# Designing an antibody Fv against urease subunit gamma

The target is urease subunit gamma from Sinorhizobium fredii.

Target sequence: MNLTPREKDKLLISMAAMVARRRLERGVKLNHPEAIALITDFVVEGARDGRSVAELMEAGAHVLTRDQVMEGIAEMIHDIQIEATFPDGTKLVTVHEPIR

Starting Fv, numbered sequentially along each chain: VH: QVQLVQSGAEVKKPGASVKVSCKASGYTFTDYEMNWMRQAPGQGLEWMGWIIHHNGLRKYADKFQGRVTFTLDTSISTAYMELSRLRSDDTAVYYCARLDKGSSAFDYWGQGTLVTVSS VL: DVVMTQSPLSLPVTLGQPASISCRSSQSLDVLFQPTRLHWYLQKPGQSPQLLIYKVSNRFSGVPDRFSGSGSGTDFTLKISRVEAEDVGVYYCMQNIFSPVTFGQGTKLEIK

This is the structural model for those sequences.
Amino acid sequence: MNLTPREKDKLLISMAAMVARRRLERGVKLNHPEAIALITDFVVEGARDGRSVAELMEAGAHVLTRDQVMEGIAEMIHDIQIEATFPDGTKLVTVHEPIR
Amino acid sequence: QVQLVQSGAEVKKPGASVKVSCKASGYTFTDYEMNWMRQAPGQGLEWMGWIIHHNGLRKYADKFQGRVTFTLDTSISTAYMELSRLRSDDTAVYYCARLDKGSSAFDYWGQGTLVTVSS
Amino acid sequence: DVVMTQSPLSLPVTLGQPASISCRSSQSLDVLFQPTRLHWYLQKPGQSPQLLIYKVSNRFSGVPDRFSGSGSGTDFTLKISRVEAEDVGVYYCMQNIFSPVTFGQGTKLEIK
Repeated sequence: MNLTPREKDKLLISMAAMVARRRLERGVKLNHPEAIALITDFVVEGARDGRSVAELMEAGAHVLTRDQVMEGIAEMIHDIQIEATFPDGTKLVTVHEPIR
Repeated sequence: QVQLVQSGAEVKKPGASVKVSCKASGYTFTDYEMNWMRQAPGQGLEWMGWIIHHNGLRKYADKFQGRVTFTLDTSISTAYMELSRLRSDDTAVYYCARLDKGSSAFDYWGQGTLVTVSS
Repeated sequence: DVVMTQSPLSLPVTLGQPASISCRSSQSLDVLFQPTRLHWYLQKPGQSPQLLIYKVSNRFSGVPDRFSGSGSGTDFTLKISRVEAEDVGVYYCMQNIFSPVTFGQGTKLEIK
């Protein structure tokens, strides 16, 4: 199976998010890359589902709570920028202060 | 043409407050994050925080937490920074700058507002 | 906080000669699934900062091609292939992937 670079990136995000979700379900606090992956995947899948940029900006900040990540991770993340494909085109979604 | 025009220079006494305005034009004001920086005389740049229109979100650098307030007036496309309980080491040029979506950088800056806090 | 360290802090250059400015971060700016958000600004005498280079190597609109940026991880460089009189000022690197946003100390470029 030949995948484009974009298709490979989406698979990597999805796989990283699946690993992060499994850890979260076992009660493991997430590290920085795990938190990024889980929030990124949520926004990418939401865009494919046709949710709006404004909706995903807000909803992305509710994917993880402070107690689901390791100490210091919430304060470290300024924002997360996701280039996501919506039904009507590719758009940038920025999740400000994603772990509150 | 994107433009950020700030209010004029101010002289304040210690303990007072200052409110600096930043009027935006040439773009959709509510779509962009606004950041505030300052620069003490002969010193480098220091980030103070950001504000966005969406849900009224704002973030202040720890150093300024409790003394600074960012607000927006979307009807006149203007951002405000208010700094209270001024000290002499708050003497600086204060800048607003827009965060551009594509570059993720501060692509346009205001001209700066000198705030002098004299004892 | 991510500390951004520039060298040199003062850079006298002969007109028409190349110049190079180093910026080092206290931790890697390479974050999985995120662009490397290392940017360069020029503050000309008496002016506000202006964007030169964003995301390591991209020239902002209107920036001459004699300016180039490179680097990864913790180590970044701004180069000017032939310095011109209008290049005088203080150059800053900045990162905004980690909170708080932090700037380098600045590099003052002067014509000698």

Every structure and binding effect described here is computed, not measured.

## 1. Light-chain S99Q

Q: What does light-chain S99Q, in CDR-L3, do?

A: It is predicted to leave binding about the same, so the starting design remains the reference, the best design so far. Like serine, glutamine lies against target H78 and forms a backbone-to-backbone hydrogen bond with target M76, which needs no particular side chain. It adds packing with target M76 and a hydrogen bond to the target E75 backbone, without evident benefit.

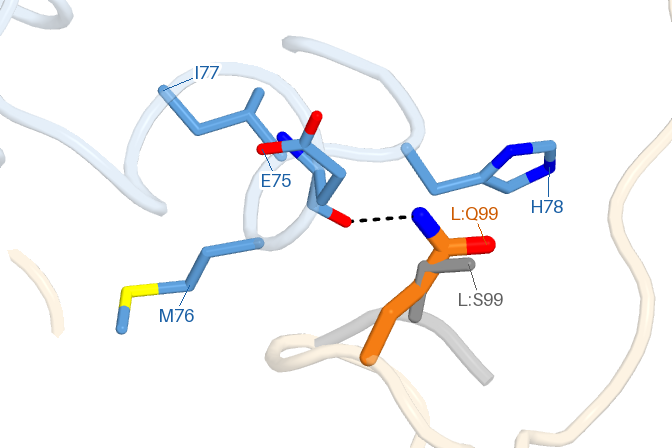
Light-chain S99Q near target E75, M76, I77 and H78, with the old side chain gray, the new one orange and target residues blue. Here and below, any dashes link polar atoms that lie close in one sampled model; only those that persist from model to model count as bonds in the text.

## 2. Heavy-chain H54I

Q: How does heavy-chain H54I, in CDR-H2, fare?

A: It probably weakens predicted binding and is dropped. Histidine rests against target M57, whereas isoleucine only grazes target A54 and M57. Heavy-chain W47 and W50 also lose their packing with target H78 and H96, respectively, so any cost may arise beyond the changed position.

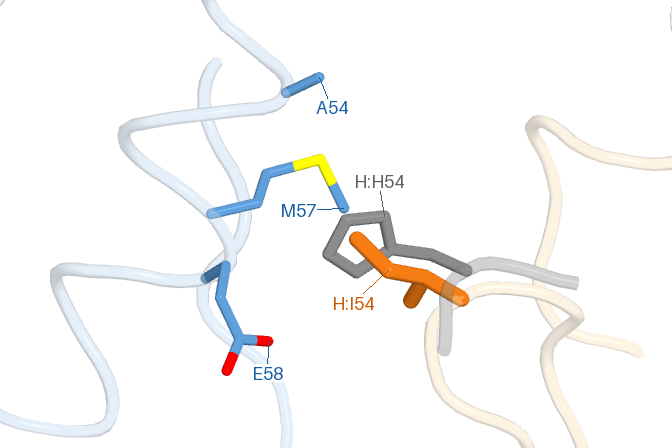
Heavy-chain H54I beside target A54, M57 and E58.

## 3. Heavy-chain R58K

Q: What follows from heavy-chain R58K, in CDR-H2?

A: Predicted binding is essentially unchanged, and the reference stays. Both positively charged side chains only brush target E97, which suggests that the swap has little to act on.

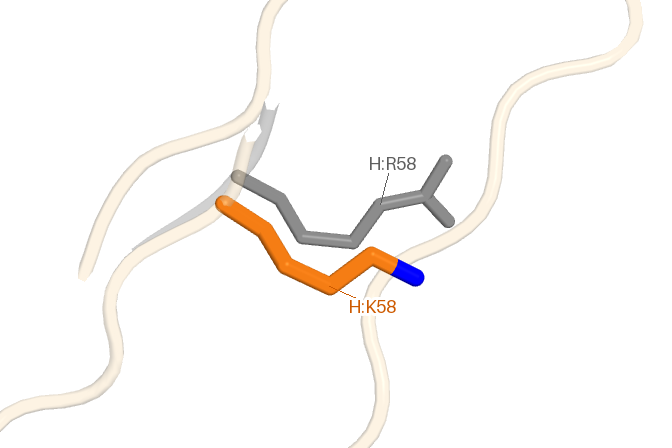
Heavy-chain R58K, with no target residue near enough to draw.

## 4. Light-chain F33W

Q: What happens when light-chain F33W enlarges an aromatic side chain in CDR-L1?

A: The change is predicted to weaken binding greatly, so phenylalanine stays. Its ring nestles among target L12, I13, A16 and A37, a hydrophobic patch. The variant cannot be placed reliably on the target, possibly because tryptophan is too bulky for that space.

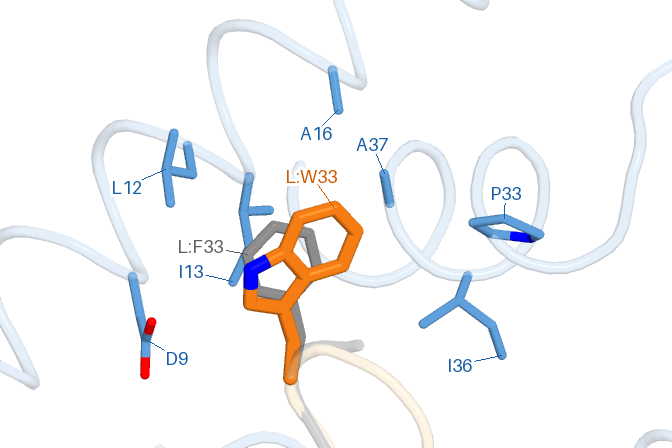
Light-chain F33W with target residues including L12, I13, A16 and A37.

## 5. Light-chain N96D and F98Y

Q: How do light-chain N96D and F98Y act together in CDR-L3?

A: They are predicted to weaken binding, and neither is kept. Aspartate, like asparagine, skims target H78, and tyrosine retains phenylalanine's packing with target H32 and M76. Elsewhere, heavy-chain N55 loses its hydrogen bond to target E58, while heavy-chain H54 gains bonds to the target backbone. The added charge or hydroxyl may be costly to bury, but their effects cannot be separated.

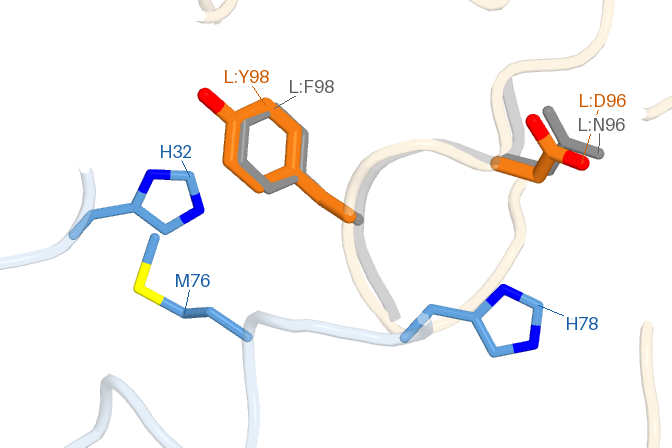
Light-chain N96D and F98Y near target H32, M76 and H78.

## 6. Light-chain I97Q

Q: What is the effect of light-chain I97Q, also in CDR-L3?

A: It is predicted to strengthen binding slightly, and this variant becomes the reference. Isoleucine has glancing contact with target M76 and H78, and glutamine only with the methionine. Meanwhile, heavy-chain E33 gains a hydrogen bond to target H78 and no longer sits near the like-charged target D79, and heavy-chain K59 bonds to the target E75 backbone. The benefit may therefore be indirect.

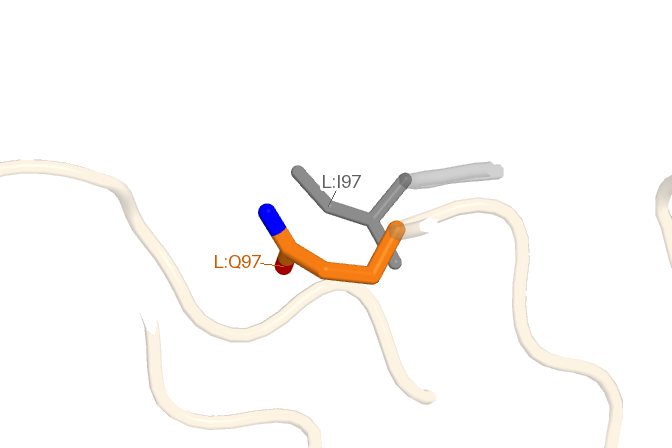
Light-chain I97Q, with no target residue close enough to show.

## 7. Light-chain L32M

Q: With light-chain Q97 in place, what does light-chain L32M do in CDR-L1?

A: It makes no clear difference to predicted binding, so leucine stays. Both residues lightly touch target I36, and their similar size and hydrophobicity may make them interchangeable here.

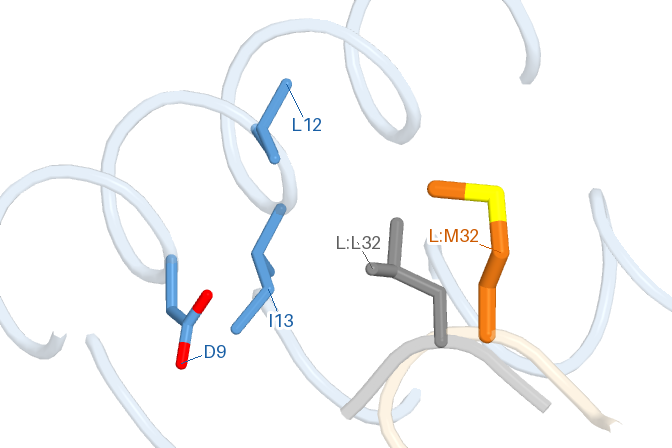
Light-chain L32M beside target D9, L12 and I13.

## 8. Light-chain P35G

Q: What comes of light-chain P35G, which swaps a rigid CDR-L1 residue for a flexible one?

A: The change is predicted to strengthen binding and joins the reference. Proline only grazes target Q81, and glycine makes no lasting contact, so direct interactions do not explain the gain. A freer backbone may let neighboring light-chain F33 and Q34 settle more comfortably against the target.

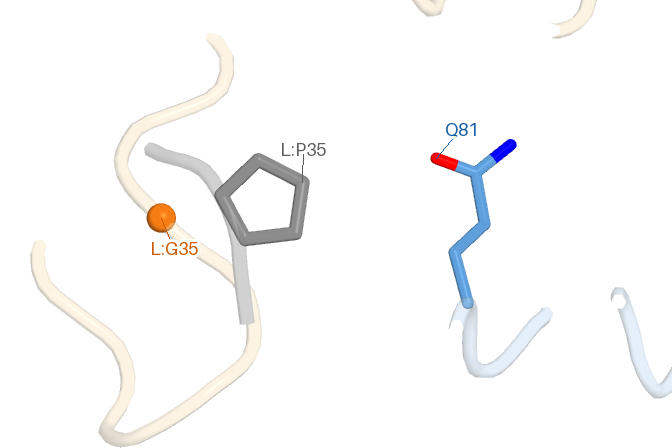
Light-chain P35G near target Q81.

## 9. Heavy-chain H54E

Q: How does the new reference respond to heavy-chain H54E?

A: Predicted binding holds about level, and the change is not adopted. Histidine leans on target M57 and hydrogen-bonds to target E58, while glutamate engages nothing consistently. Those contacts seem dispensable, or are offset by new packing elsewhere, such as heavy-chain L57 against target E97.

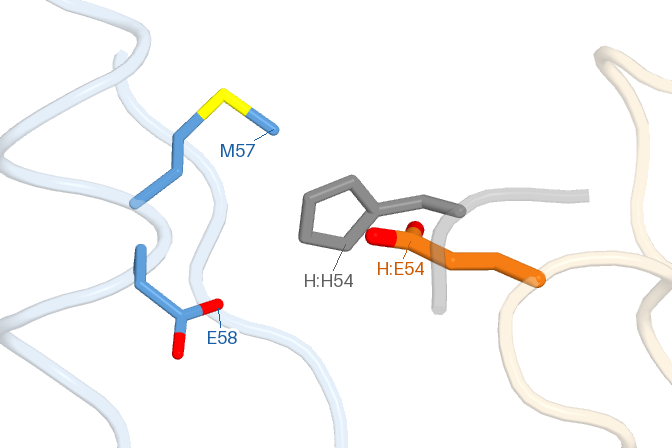
Heavy-chain H54E beside target M57 and E58.

## 10. Heavy-chain E33H

Q: What does heavy-chain E33H, in CDR-H1, do?

A: It is predicted to weaken binding sharply and is discarded. Glutamate hydrogen-bonds to target H78, although it also lies near negatively charged target D79. With histidine, no dependable binding arrangement emerges. Partnering target H78 plausibly matters more than relieving the repulsion.

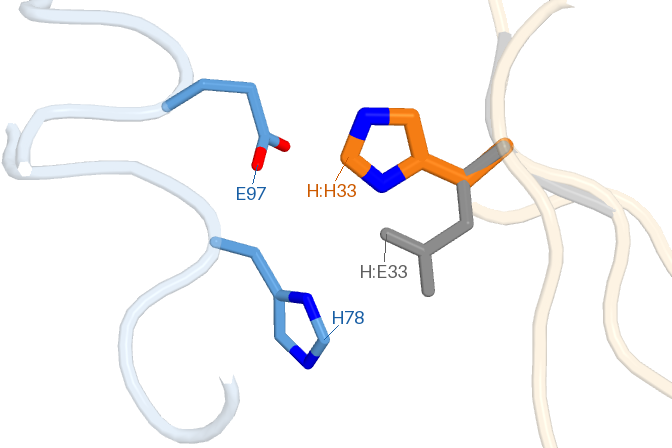
Heavy-chain E33H near target H78 and E97, with the old binder laid onto the new pose.

## 11. Heavy-chain R58K

Q: How does heavy-chain R58K behave now that the reference carries light-chain G35 and Q97?

A: Predicted binding again hardly moves, and arginine remains. Either residue makes only marginal contact with target E97, consistent with a position at the edge of the interface.

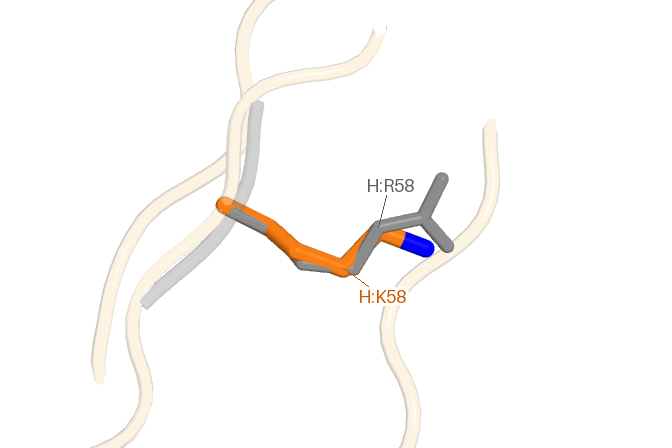
Heavy-chain R58K, with no target residue within drawing range.

## 12. Light-chain R37K and F98A

Q: What happens with light-chain R37K in CDR-L1 and F98A in CDR-L3?

A: Together they are predicted to weaken binding severely, and the reference stands. Arginine forms a salt bridge with target D79, and phenylalanine lies against target H32 and M76. Lysine keeps the charge but has less reach, while alanine removes the ring entirely. Either could explain why the variant has no trustworthy placement.

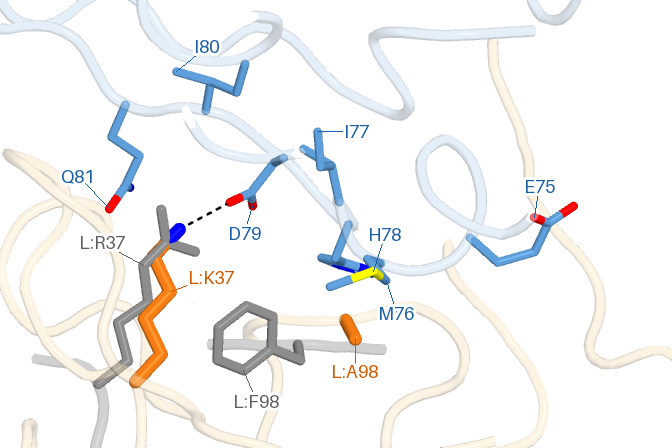
Light-chain R37K and F98A with target residues E75 through Q81.

## 13. Heavy-chain I52N and light-chain S99Y

Q: What results from pairing heavy-chain I52N in CDR-H2 with light-chain S99Y in CDR-L3?

A: The pair is predicted to strengthen binding, and both changes enter the reference. Isoleucine packs against target H96, which asparagine only brushes. Tyrosine keeps serine's backbone hydrogen bond and packing with target M76, and also covers target H78. An aromatic ring suits methionine and histidine neighbors, but neither change can be credited alone.

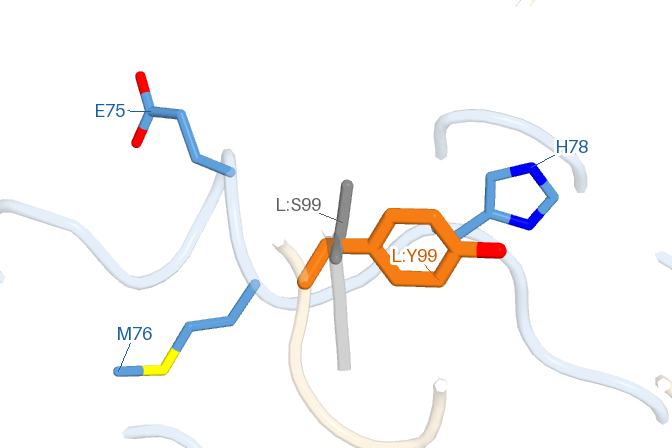
Light-chain S99Y beside target E75, M76 and H78.

## 14. Heavy-chain L99N and light-chain Y99V

Q: How do heavy-chain L99N in CDR-H3 and light-chain Y99V in CDR-L3 fare?

A: They are predicted to weaken binding greatly, so both are dropped. Asparagine loses leucine's faint contact with target H78. Valine preserves tyrosine's contacts with target M76 and H78, though with a smaller side chain. Heavy-chain K59 loses its salt bridge to target E97, while heavy-chain K101 gains one to target D79. These shifts do not clearly account for so large a loss.

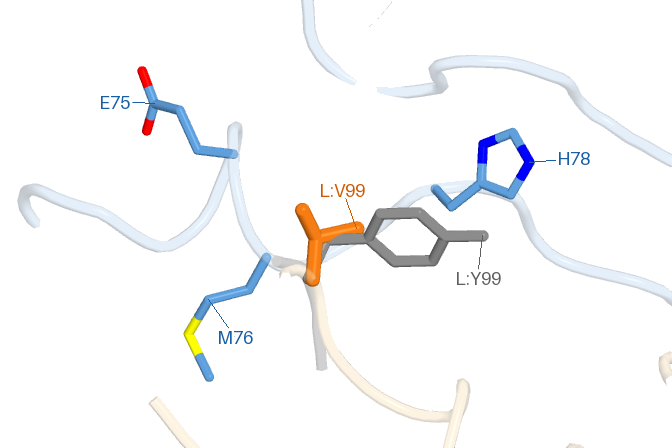
Light-chain Y99V beside target E75, M76 and H78.

## 15. Heavy-chain N52I and light-chain L32F

Q: What if heavy-chain N52I is combined with light-chain L32F?

A: Binding is predicted to weaken sharply, and the reference is retained. Asparagine skims target H96, while leucine now fits against target D9, L12 and I13. The variant cannot be positioned with confidence. Earlier references accommodate the isoleucine, so crowding of the target helix by phenylalanine is a reasonable suspicion, though untested alone.

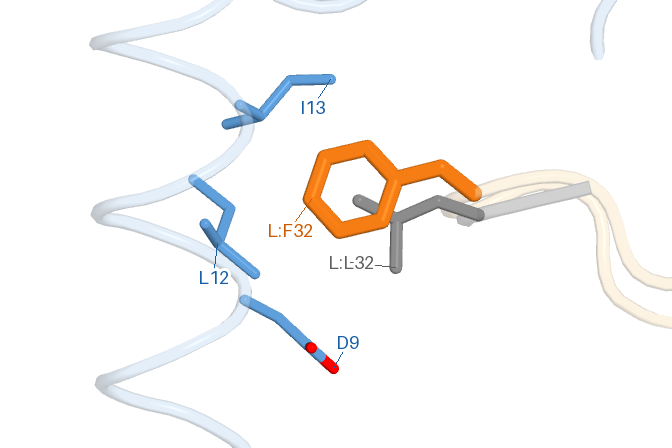
Light-chain L32F near target D9, L12 and I13.

## 16. Heavy-chain N52L and light-chain R37Y

Q: What do heavy-chain N52L and light-chain R37Y do together?

A: This combination is predicted to weaken binding severely and is set aside. It replaces an asparagine at the fringe of target H96 and the arginine paired with target D79, and yields no reliable complex. Uncharged tyrosine cannot form that salt bridge, a plausible cause, although the leucine may contribute.

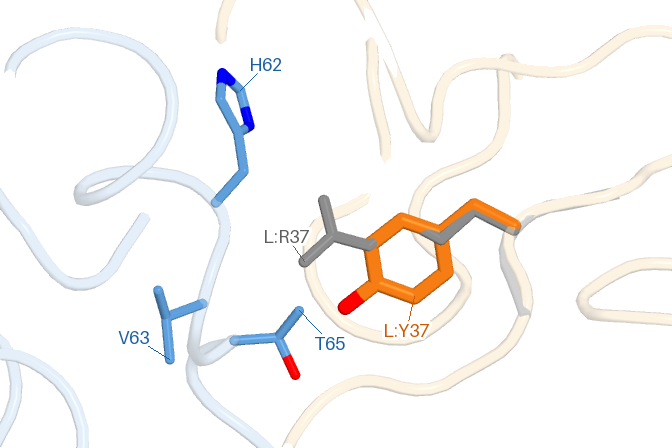
Light-chain R37Y near target H62, V63 and T65, with the old binder overlaid on the new pose.

## 17. Heavy-chain W50N

Q: What is the effect of heavy-chain W50N, in CDR-H2?

A: It is predicted to weaken binding, so tryptophan stays. The broad ring spans target H78 and E97, whereas asparagine scarcely reaches the histidine. A new hydrogen bond from heavy-chain K59 to target H78 apparently does not make up for the lost packing.

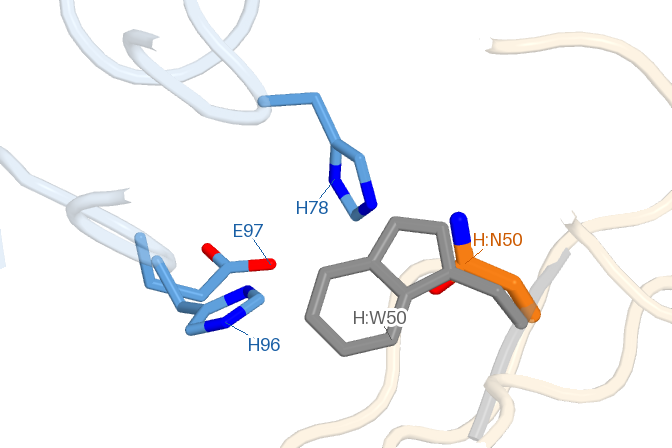
Heavy-chain W50N with target H78, H96 and E97.

## 18. Light-chain V31W

Q: How does light-chain V31W, in CDR-L1, turn out?

A: The change is predicted to weaken binding greatly and is not kept. Valine sits against target H32 and I36, and with tryptophan the antibody's placement becomes uncertain. This helical surface probably leaves room for only a compact side chain.

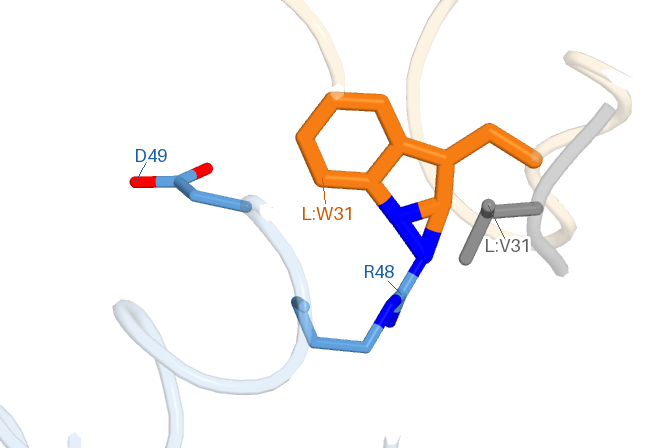
Light-chain V31W near target R48 and D49, with the old binder superimposed on the new pose.

## 19. Light-chain L32K and Q34L

Q: What follows from light-chain L32K and Q34L, both in CDR-L1?

A: They are predicted to weaken binding sharply, leaving the reference in place. Light-chain L32 lies against target D9, L12 and I13, while light-chain Q34 rests on target I80 and hydrogen-bonds to the target Q81 backbone. No convincing complex emerges for the variant. Lysine brings charge to a partly hydrophobic patch, and a leucine side chain cannot hydrogen-bond, so either may be responsible.

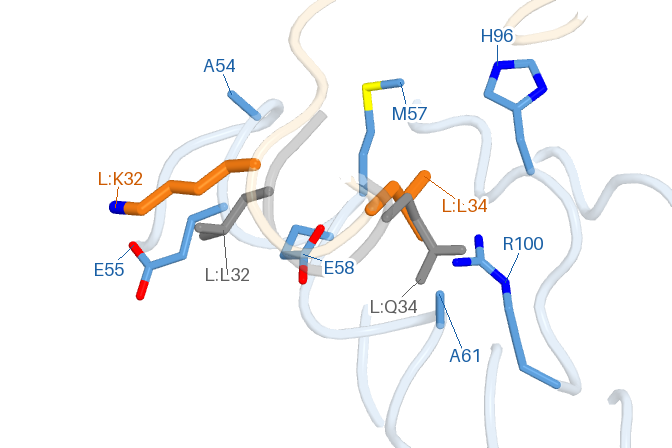
Light-chain L32K and Q34L with target residues including M57, E58 and H96, the old binder laid onto the new pose.

## What the predictions favor

The best design overall is variant 13: VH: QVQLVQSGAEVKKPGASVKVSCKASGYTFTDYEMNWMRQAPGQGLEWMGWINHHNGLRKYADKFQGRVTFTLDTSISTAYMELSRLRSDDTAVYYCARLDKGSSAFDYWGQGTLVTVSS VL: DVVMTQSPLSLPVTLGQPASISCRSSQSLDVLFQGTRLHWYLQKPGQSPQLLIYKVSNRFSGVPDRFSGSGSGTDFTLKISRVEAEDVGVYYCMQNQFYPVTFGQGTKLEIK

It carries heavy-chain I52N and light-chain P35G, I97Q and S99Y. Together these changes are predicted to strengthen binding greatly over the start, with moderate confidence in the modelled interface.

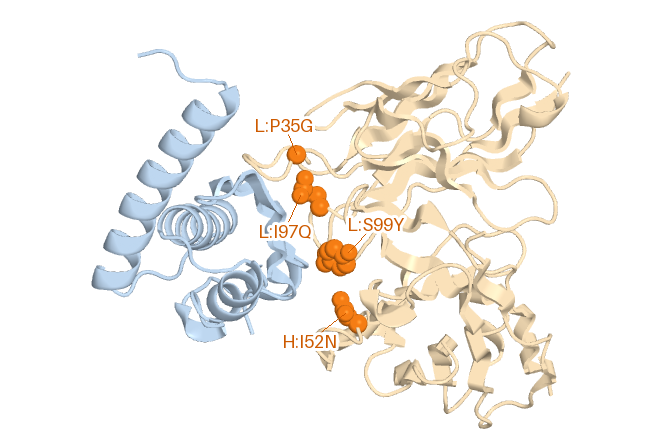
The whole final complex, with the target pale blue, the binder pale orange and side chains that differ from the start as orange spheres.

Against the target's helices, the predictions favor closely sized hydrophobic residues: light-chain V31 on target H32 and I36, light-chain L32 on target L12 and I13, and light-chain F33 among target I13, T40 and I82. Light-chain F98 adds a ring against target H32. Nearby, glycine is preferred to proline at light-chain position 35, and glutamine slightly to isoleucine at light-chain position 97.

Along target M76 to Q81, they favor aromatic packing combined with matched polar partners. Heavy-chain W50 and light-chain Y99 lie against target H78, and heavy-chain E33 hydrogen-bonds to it. Light-chain Y99 and Q34 bond to the target backbone. Positive side chains meet the target's acids, light-chain R37 at target D79 and heavy-chain K59 at target E97.

The predictions argue against tryptophan at light-chain positions 31 and 33, a small polar replacement for heavy-chain W50, and histidine in place of heavy-chain E33. Replacing light-chain R37 or F98 also looks risky, although that evidence comes only from paired changes.